# Refining a minibinder against a STAS domain protein

The target is a STAS domain-containing protein from Streptosporangiales, and the sequence used here may be just one domain of it.

Target sequence: MYDRRPPRSRMTFETDDRARVTLVSHPFGLRITGEIDRGNRHLLAGALTWALLAGSHDIRLDLSGLTFIDVAGMRLIVTAAARLSSDREVILDPISPAVRRVLSLTGWDQAPGLRVCS

The binding site spans a helical surface and the neighbouring strands and loops. Facing it is a minibinder of 72 residues with three helices.

Starting binder sequence: SEEEERYFRKAIYLLAAYGISYEEAKRQAEEIMEFFAGDPERKEFFERFLKALERYKDEYEEYEKRYREASR

In silico complex, binder last:
Amino acid sequence: MYDRRPPRSRMTFETDDRARVTLVSHPFGLRITGEIDRGNRHLLAGALTWALLAGSHDIRLDLSGLTFIDVAGMRLIVTAAARLSSDREVILDPISPAVRRVLSLTGWDQAPGLRVCS
Amino acid sequence: SEEEERYFRKAIYLLAAYGISYEEAKRQAEEIMEFFAGDPERKEFFERFLKALERYKDEYEEYEKRYREASR
Repeated sequence: MYDRRPPRSRMTFETDDRARVTLVSHPFGLRITGEIDRGNRHLLAGALTWALLAGSHDIRLDLSGLTFIDVAGMRLIVTAAARLSSDREVILDPISPAVRRVLSLTGWDQAPGLRVCS
Repeated sequence: SEEEERYFRKAIYLLAAYGISYEEAKRQAEEIMEFFAGDPERKEFFERFLKALERYKDEYEEYEKRYREASR
């Protein structure tokens, strides 16, 4: 049984007042809140790189608090999923209306290595 | 190993290309080691990654500098 309150269960990558990206352990992945655009996409890109390096299993993204993301930001997530080995996925769970809109426009909900949960 | 070194180098260059300073990348690697304090294998993996990051410091800072200049 895992520890209900581990001493270190999150790590925040955020250095910008518009968005916060946090590495979490149960389930392993990232929580992303706020708005992602050209000015801060590097925060998301960096966090995805660390998550890819750190994890040995699926990477779950909690996007419920993500109020805006541009196409280039979503492409970072899709690219990260494509870099995983065939037995791993990036799982978008849950998504926000902003994320759903970009996925609808691009068709990337069918991208390799990506799974979208409602 | 050679495969691990190649994997580390790719991650290092991506972090630099995204404009994350060397000091910040080093801080983040150290913080992730603490995130995995209860998992010795993952902690040791990141200790090796931190050593790789230090070996490539000059290349990292050169590449980061190029990114900053290109993003102006």

At the outset, binder helix 1 lies along target A45, T49 and L53, helix 2 reaches from target W50 to M11 and L23, and helix 3 covers target W50, L53 and A54. Every structure and outcome below reflects a computational model's view of the interface, not a laboratory measurement. Each mutant is made from, and compared with, the template, meaning the best design so far. Replacements always refer to the binder.

## Y18R + E31D + F46T

Is the Y18R + E31D + F46T mutant a poorer binder than the starting template? Yes, it is predicted to be far poorer.

In the template, Y18 rests on target A45, E31 on target M11, and F46 on target W50, L53 and A54. The mutant cannot be placed reliably on the target. Removing an aromatic ring from that hydrophobic patch is a plausible cause, but no replacement can be singled out.

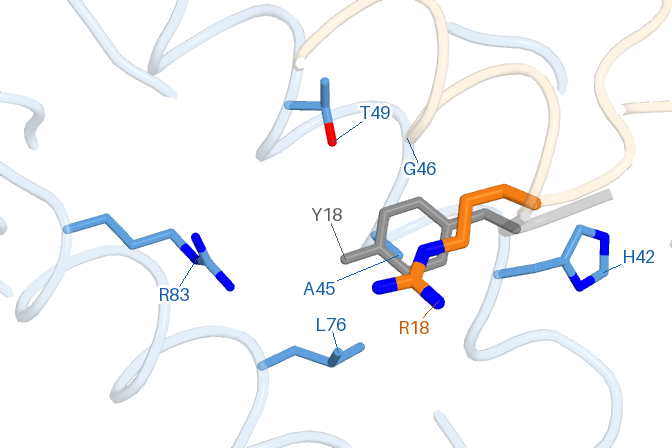
Y18R near A45, G46 and T49, with the old side chain gray, the new one orange and target residues blue. These views use one predicted model apiece and draw its polar contacts as dashes; the discussion ignores those that don't recur across predictions.

## E31R

How would you describe the impact of E31R on binding? Positive, the prediction suggests.

Arginine keeps this helix 2 position against target M11 and adds a hydrogen bond to the backbone of target T12. Its long side chain can donate to a backbone carbonyl, which glutamate cannot, and this may explain the gain. Binder F35 also picks up a backbone hydrogen bond to target S9 and contact with target F28. This mutant becomes the template.

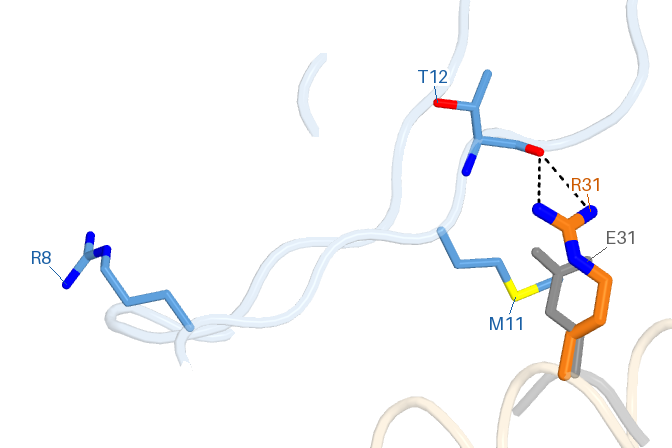
E31R beside target R8, M11 and T12.

## R27F

Briefly, what does R27F do to binding? It has no appreciable predicted effect.

Neither side chain makes a lasting target contact from this helix 2 position, so the ring apparently finds nothing to cover. R27 stays.

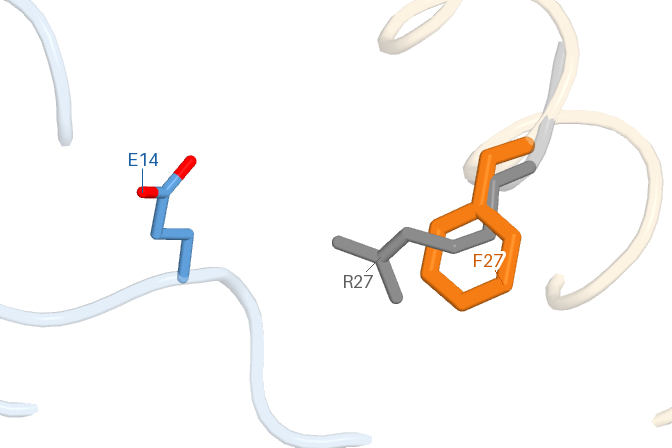
R27F near target E14.

## Y7R + Q28L + R31E

Does binding get worse or better with Y7R + Q28L + R31E? Most likely neither, according to the model.

Binder position 7 moves its hydrogen bond from the backbone of target L52 to that of L53, while bringing a positive charge near target R88. L28 touches target F13 and W50 but lacks glutamine's hydrogen bond to W50. E31 gives up the bond to target T12. Gains and losses may cancel, and the template is unchanged.

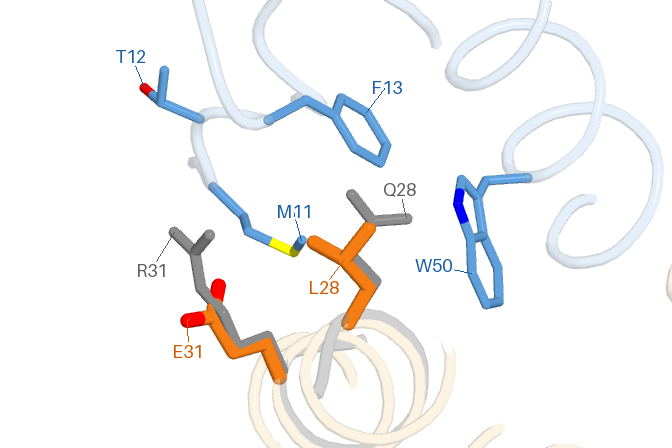
Q28L and R31E among target M11, T12, F13 and W50.

## Y18E

Is the Y18E mutant a poorer binder than the template? No, it is predicted to be about equivalent.

Glutamate on helix 1 still touches target A45 and adds a hydrogen bond to target T49. That bond may only repay the cost of stripping water from a charged group. Y18 stays.

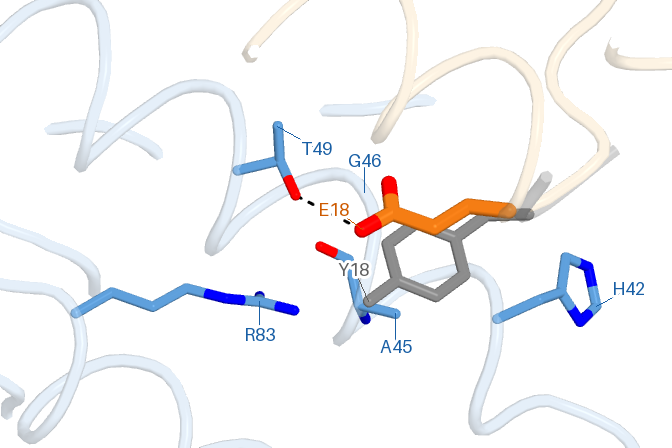
Y18E near target A45 and T49.

## Y7R + A25T + Q28H

What impact does Y7R + A25T + Q28H have on binding? A positive one is expected.

On helix 2, A25 only grazes target W50, whereas T25 packs against it. H28 loses glutamine's hydrogen bond to target W50 but keeps the packing and adds target F13. On helix 1, R7 bonds to the backbone of target L53 in place of L52. Binder R27 also gains a salt bridge with target E14. Fuller packing around the tryptophan may help, though the credit cannot be divided. All three replacements enter the template.

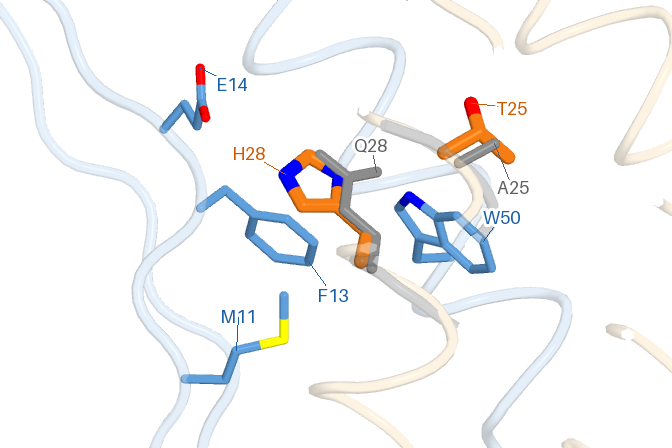
Q28H and A25T among target M11, F13, E14 and W50.

## L14N + I20Y + R31F

In brief, how does L14N + I20Y + R31F affect binding? It impairs predicted binding.

L14 on helix 1 packs against target T49, which polar N14 hardly reaches. F31 retains target M11 but cannot hydrogen bond to target T12. In a binder loop, Y20 turns a glancing contact into a hydrogen bond with the backbone of target H42. The salt bridge from binder R27 also disappears. The losses seem to outweigh the gains, and the mutant is dropped.

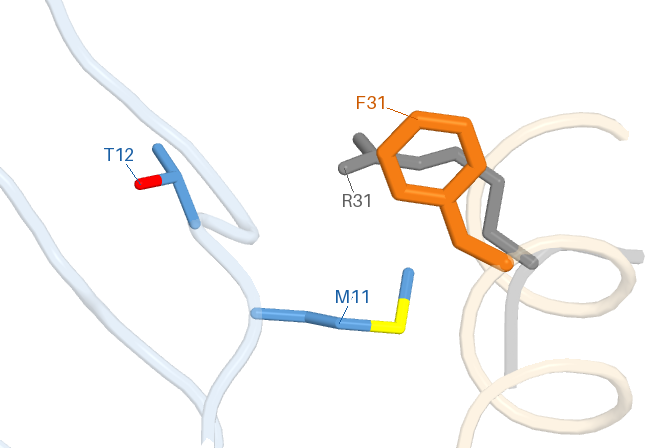
R31F beside target M11 and T12.

## H28T

Can you tell whether binding gets worse or better with H28T? Better, by the prediction.

Threonine keeps contact with target F13 and W50 and lets go of target M11. The contacts alone do not explain the improvement, though a compact side chain may fit more easily beside the two aromatic rings. T28 joins the template.

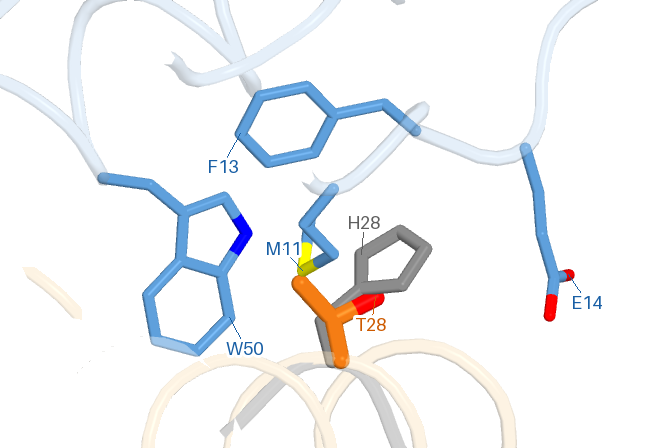
H28T among target M11, F13 and W50.

## A17Q

Is the A17Q mutant a poorer binder than the template? No, the two are modelled as roughly equal.

This helix 1 position has no persistent target contact as either alanine or glutamine, so the added amide presumably faces water. A17 stays.

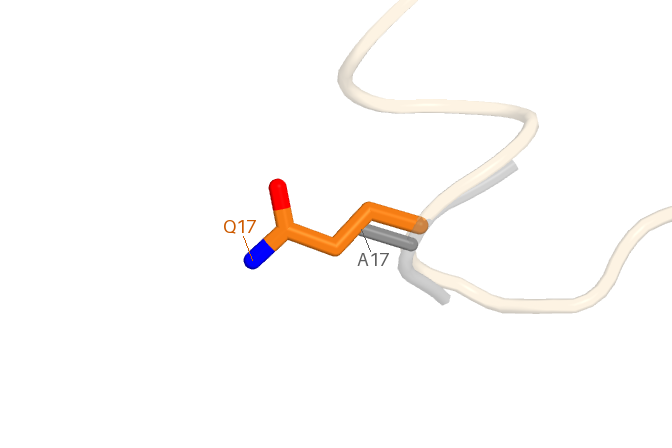
A17Q, with no target residue close enough to be drawn.

## R42I

How would you describe the impact of R42I on binding? Negative, the model suggests.

R42 on helix 3 hydrogen bonds to the backbone of target A54. Isoleucine is shorter, has no side-chain donor and falls out of steady contact, which probably accounts for the decline. The template keeps R42.

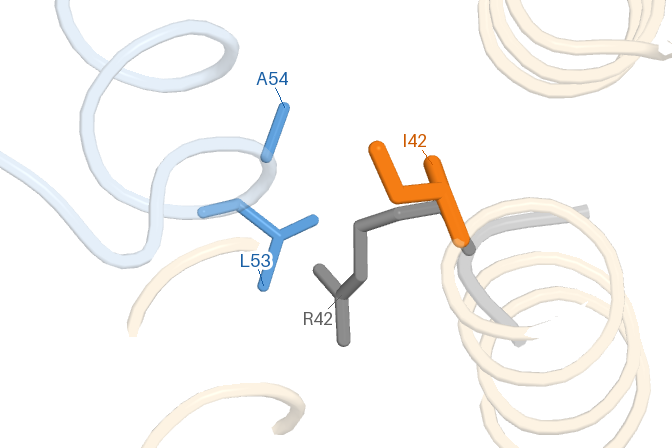
R42I near target L53 and A54.

## L15R

Briefly, what does L15R do to binding? It is predicted to impair it.

L15 on helix 1 nestles against target G46, T49 and W50. Arginine still packs against the last two and forms hydrogen bonds to target T49 and the G46 backbone. Elsewhere, binder F35 loses its bond to target S9. Partly burying a charge may cost more than the new bonds return. L15 stays.

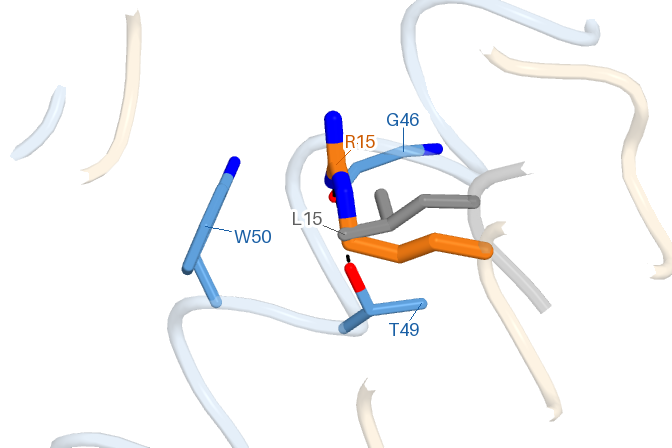
L15R beside target G46, T49 and W50.

## Y18R + R31F + F35K

Does binding get worse or better with Y18R + R31F + F35K? Much worse, according to the prediction.

F35 on helix 2 sits among target S9, R10, L23, V24, S25 and F28. Lysine loses all that packing, keeping only the backbone hydrogen bond to target S9. R18 trades tyrosine's packing on target A45 and G46 for faint contacts, and F31 forfeits the bond to target T12. Losing the ring at position 35 probably contributes, but its share is not isolated here. None is carried forward.

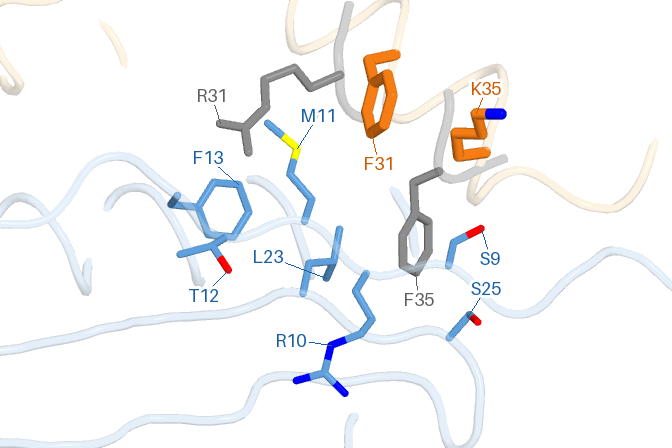
F35K and R31F near target S9, R10, M11, T12, L23 and S25.

## Y18H

Is the Y18H mutant a poorer binder than the template? No, its computed binding is much the same.

Histidine holds on to target A45 and exchanges target G46 for H42. The smaller ring appears to serve about as well, and the template is unchanged.

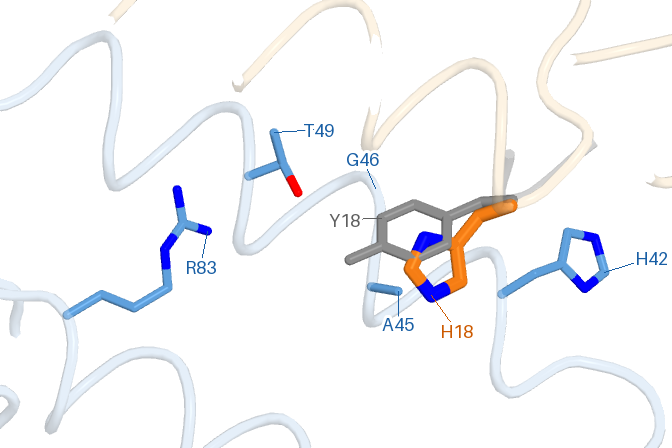
Y18H near target H42, A45 and G46.

## K10E + Y18H + K51E

What impact does K10E + Y18H + K51E have on binding? A negligible one is expected.

On helix 1, K10 lies near the likewise positive target R83, and E10 turns that pairing into a salt bridge. H18 retains target A45, while position 51 on helix 3 engages nothing before or after. Water may screen the new charge pair, limiting its value. The template stays.

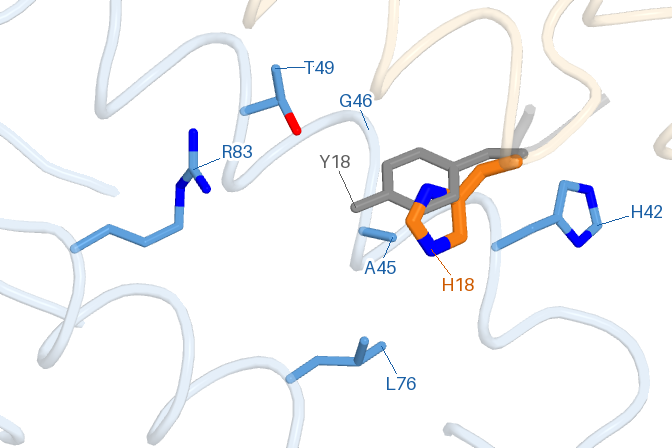
Y18H near target A45, T49 and R83.

## F35Q

In short, how does F35Q affect binding? It weakens predicted binding.

Glutamine hydrogen bonds to target S25 and to the backbones of target S9, M11 and L23. However, it lacks the ring's packing against target V24, S25 and F28, and binder F36 loses target A54. These polar bonds, which replace bonds to water, seem a poor trade for aromatic burial. F35 stays.

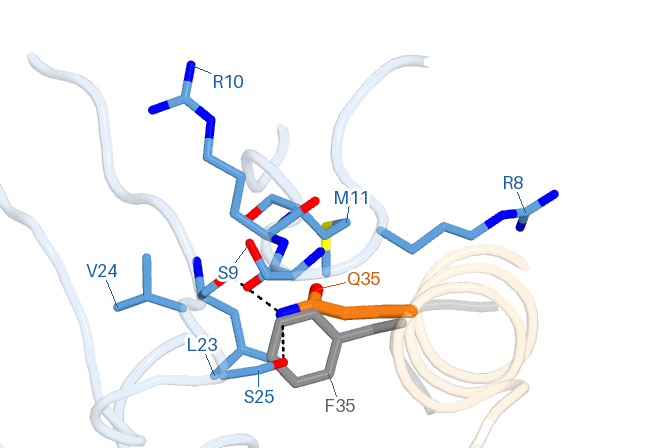
F35Q among target S9, R10, M11, L23, V24 and S25.

## K10E

Can you tell whether binding gets worse or better with K10E alone? Most likely neither, in the model.

Glutamate removes the positive charge near target R83, but this time forms no stable contact. The original repulsion therefore seems to matter little, and K10 remains.

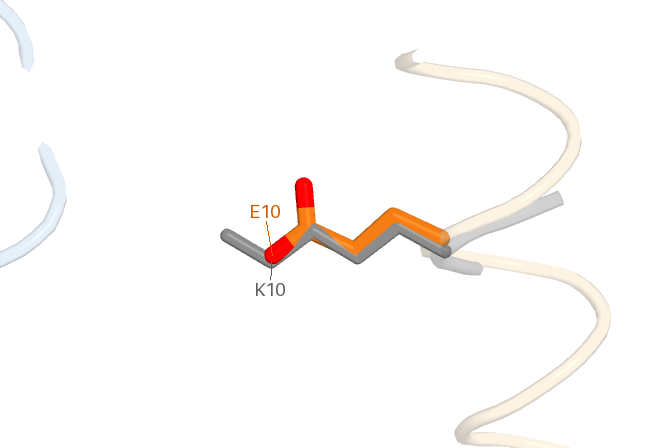
K10E, with no target residue near enough to appear.

## Y18H + I32L + F36Y

Is the Y18H + I32L + F36Y mutant a poorer binder than the template? No, it is predicted to be comparable.

H18 keeps target A45, and L32 keeps target M11 and W50. F36 packs against target A54, which Y36 merely brushes. Binder F35 loses its bond to target S9 and exchanges target V24 and S25 for R8 and M11. The interface seems to absorb this rearrangement, and the template stands.

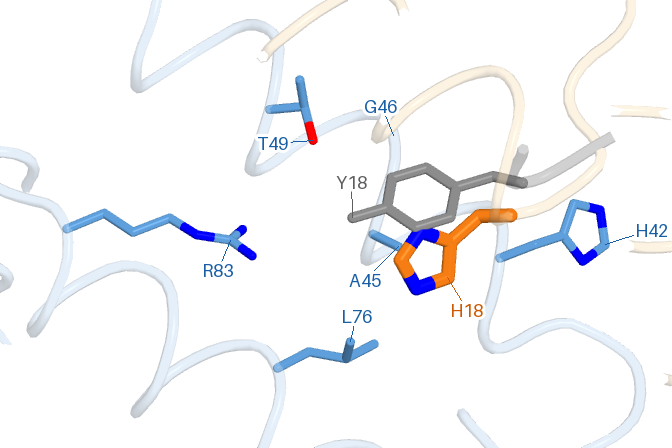
Y18H beside target H42, A45 and G46.

## I32L

How would you describe the impact of I32L alone on binding? Negligible, the prediction suggests.

From helix 2, both isomers bridge target M11 and W50, although binder F35 loses target F28 in the mutant. Hydrophobic bulk probably matters more here than where the side chain branches. I32 stays.

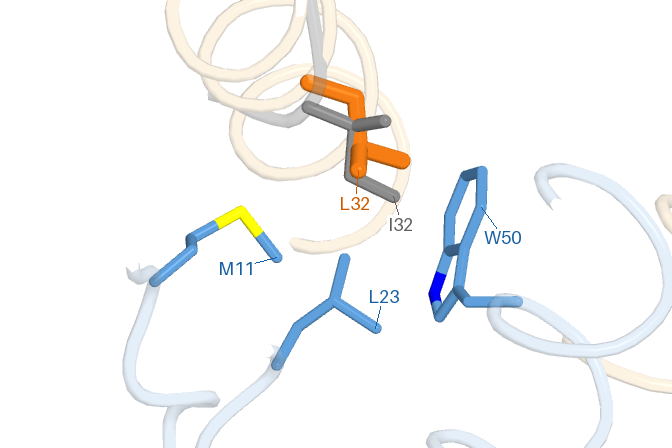
I32L among target M11, L23 and W50.

## R7Q + R27N + R31M

Briefly, what does R7Q + R27N + R31M do to binding? It leaves predicted binding about the same.

Q7 loses the hydrogen bond to the backbone of target L53, and N27 loses the salt bridge with target E14. M31 keeps target M11 but loses the bond to target T12. The contacts do not explain why these losses are tolerated, a caution against treating any of these bonds as essential. The template is retained.

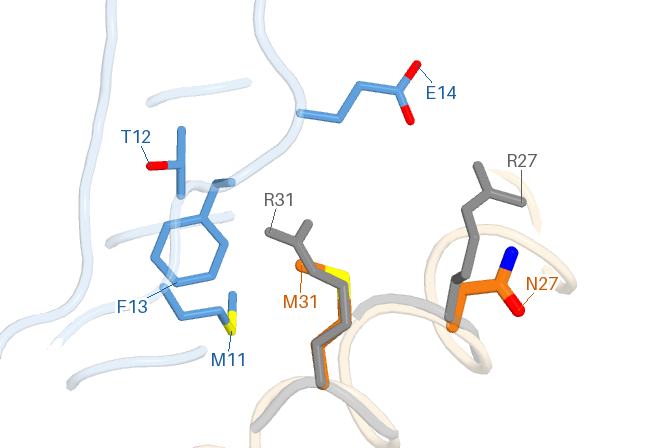
R31M and R27N near target M11, T12, F13 and E14.

## The final design and what this target wants

The best design carries Y7R + A25T + Q28T + E31R. It is predicted to bind far better than the starting design, and its interface is modelled with confidence.

Final binder sequence: SEEEERRFRKAIYLLAAYGISYEETKRTAERIMEFFAGDPERKEFFERFLKALERYKDEYEEYEKRYREASR

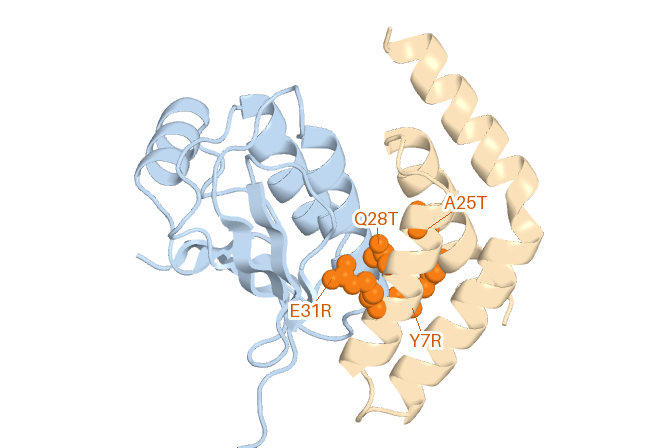
The whole final complex, with the target pale blue, the binder pale orange and side chains that differ from the start as orange spheres.

The predictions favor a largely hydrophobic face over target W50, L53 and A54, supplied by binder A11, L15, A29, I32, F36, F45, F46 and F49. Position 15 does better with leucine than arginine, while position 32 accepts isoleucine or leucine. Beside target F13 and W50, compact threonine is preferred to histidine at binder position 28. Binder T25 and R7 belong to a favorable combination, though neither is tested alone.

The predictions also favor phenylalanine at binder position 35, against the target's strands and loops, and arginine at position 42, reaching the backbone of target A54. At position 31, arginine outperforms glutamate beside target M11 and T12, although methionine is tolerated in combination. The single replacements tried at binder positions 10, 17, 18 and 27 change little.

The replacements to avoid are those that put charged or polar groups at binder positions 15 and 35, even when they add hydrogen bonds, or that remove the donor at position 42. Y18R, R31F, F46T, L14N and I20Y appear only in combinations predicted to bind worse, so they merit caution without individual blame.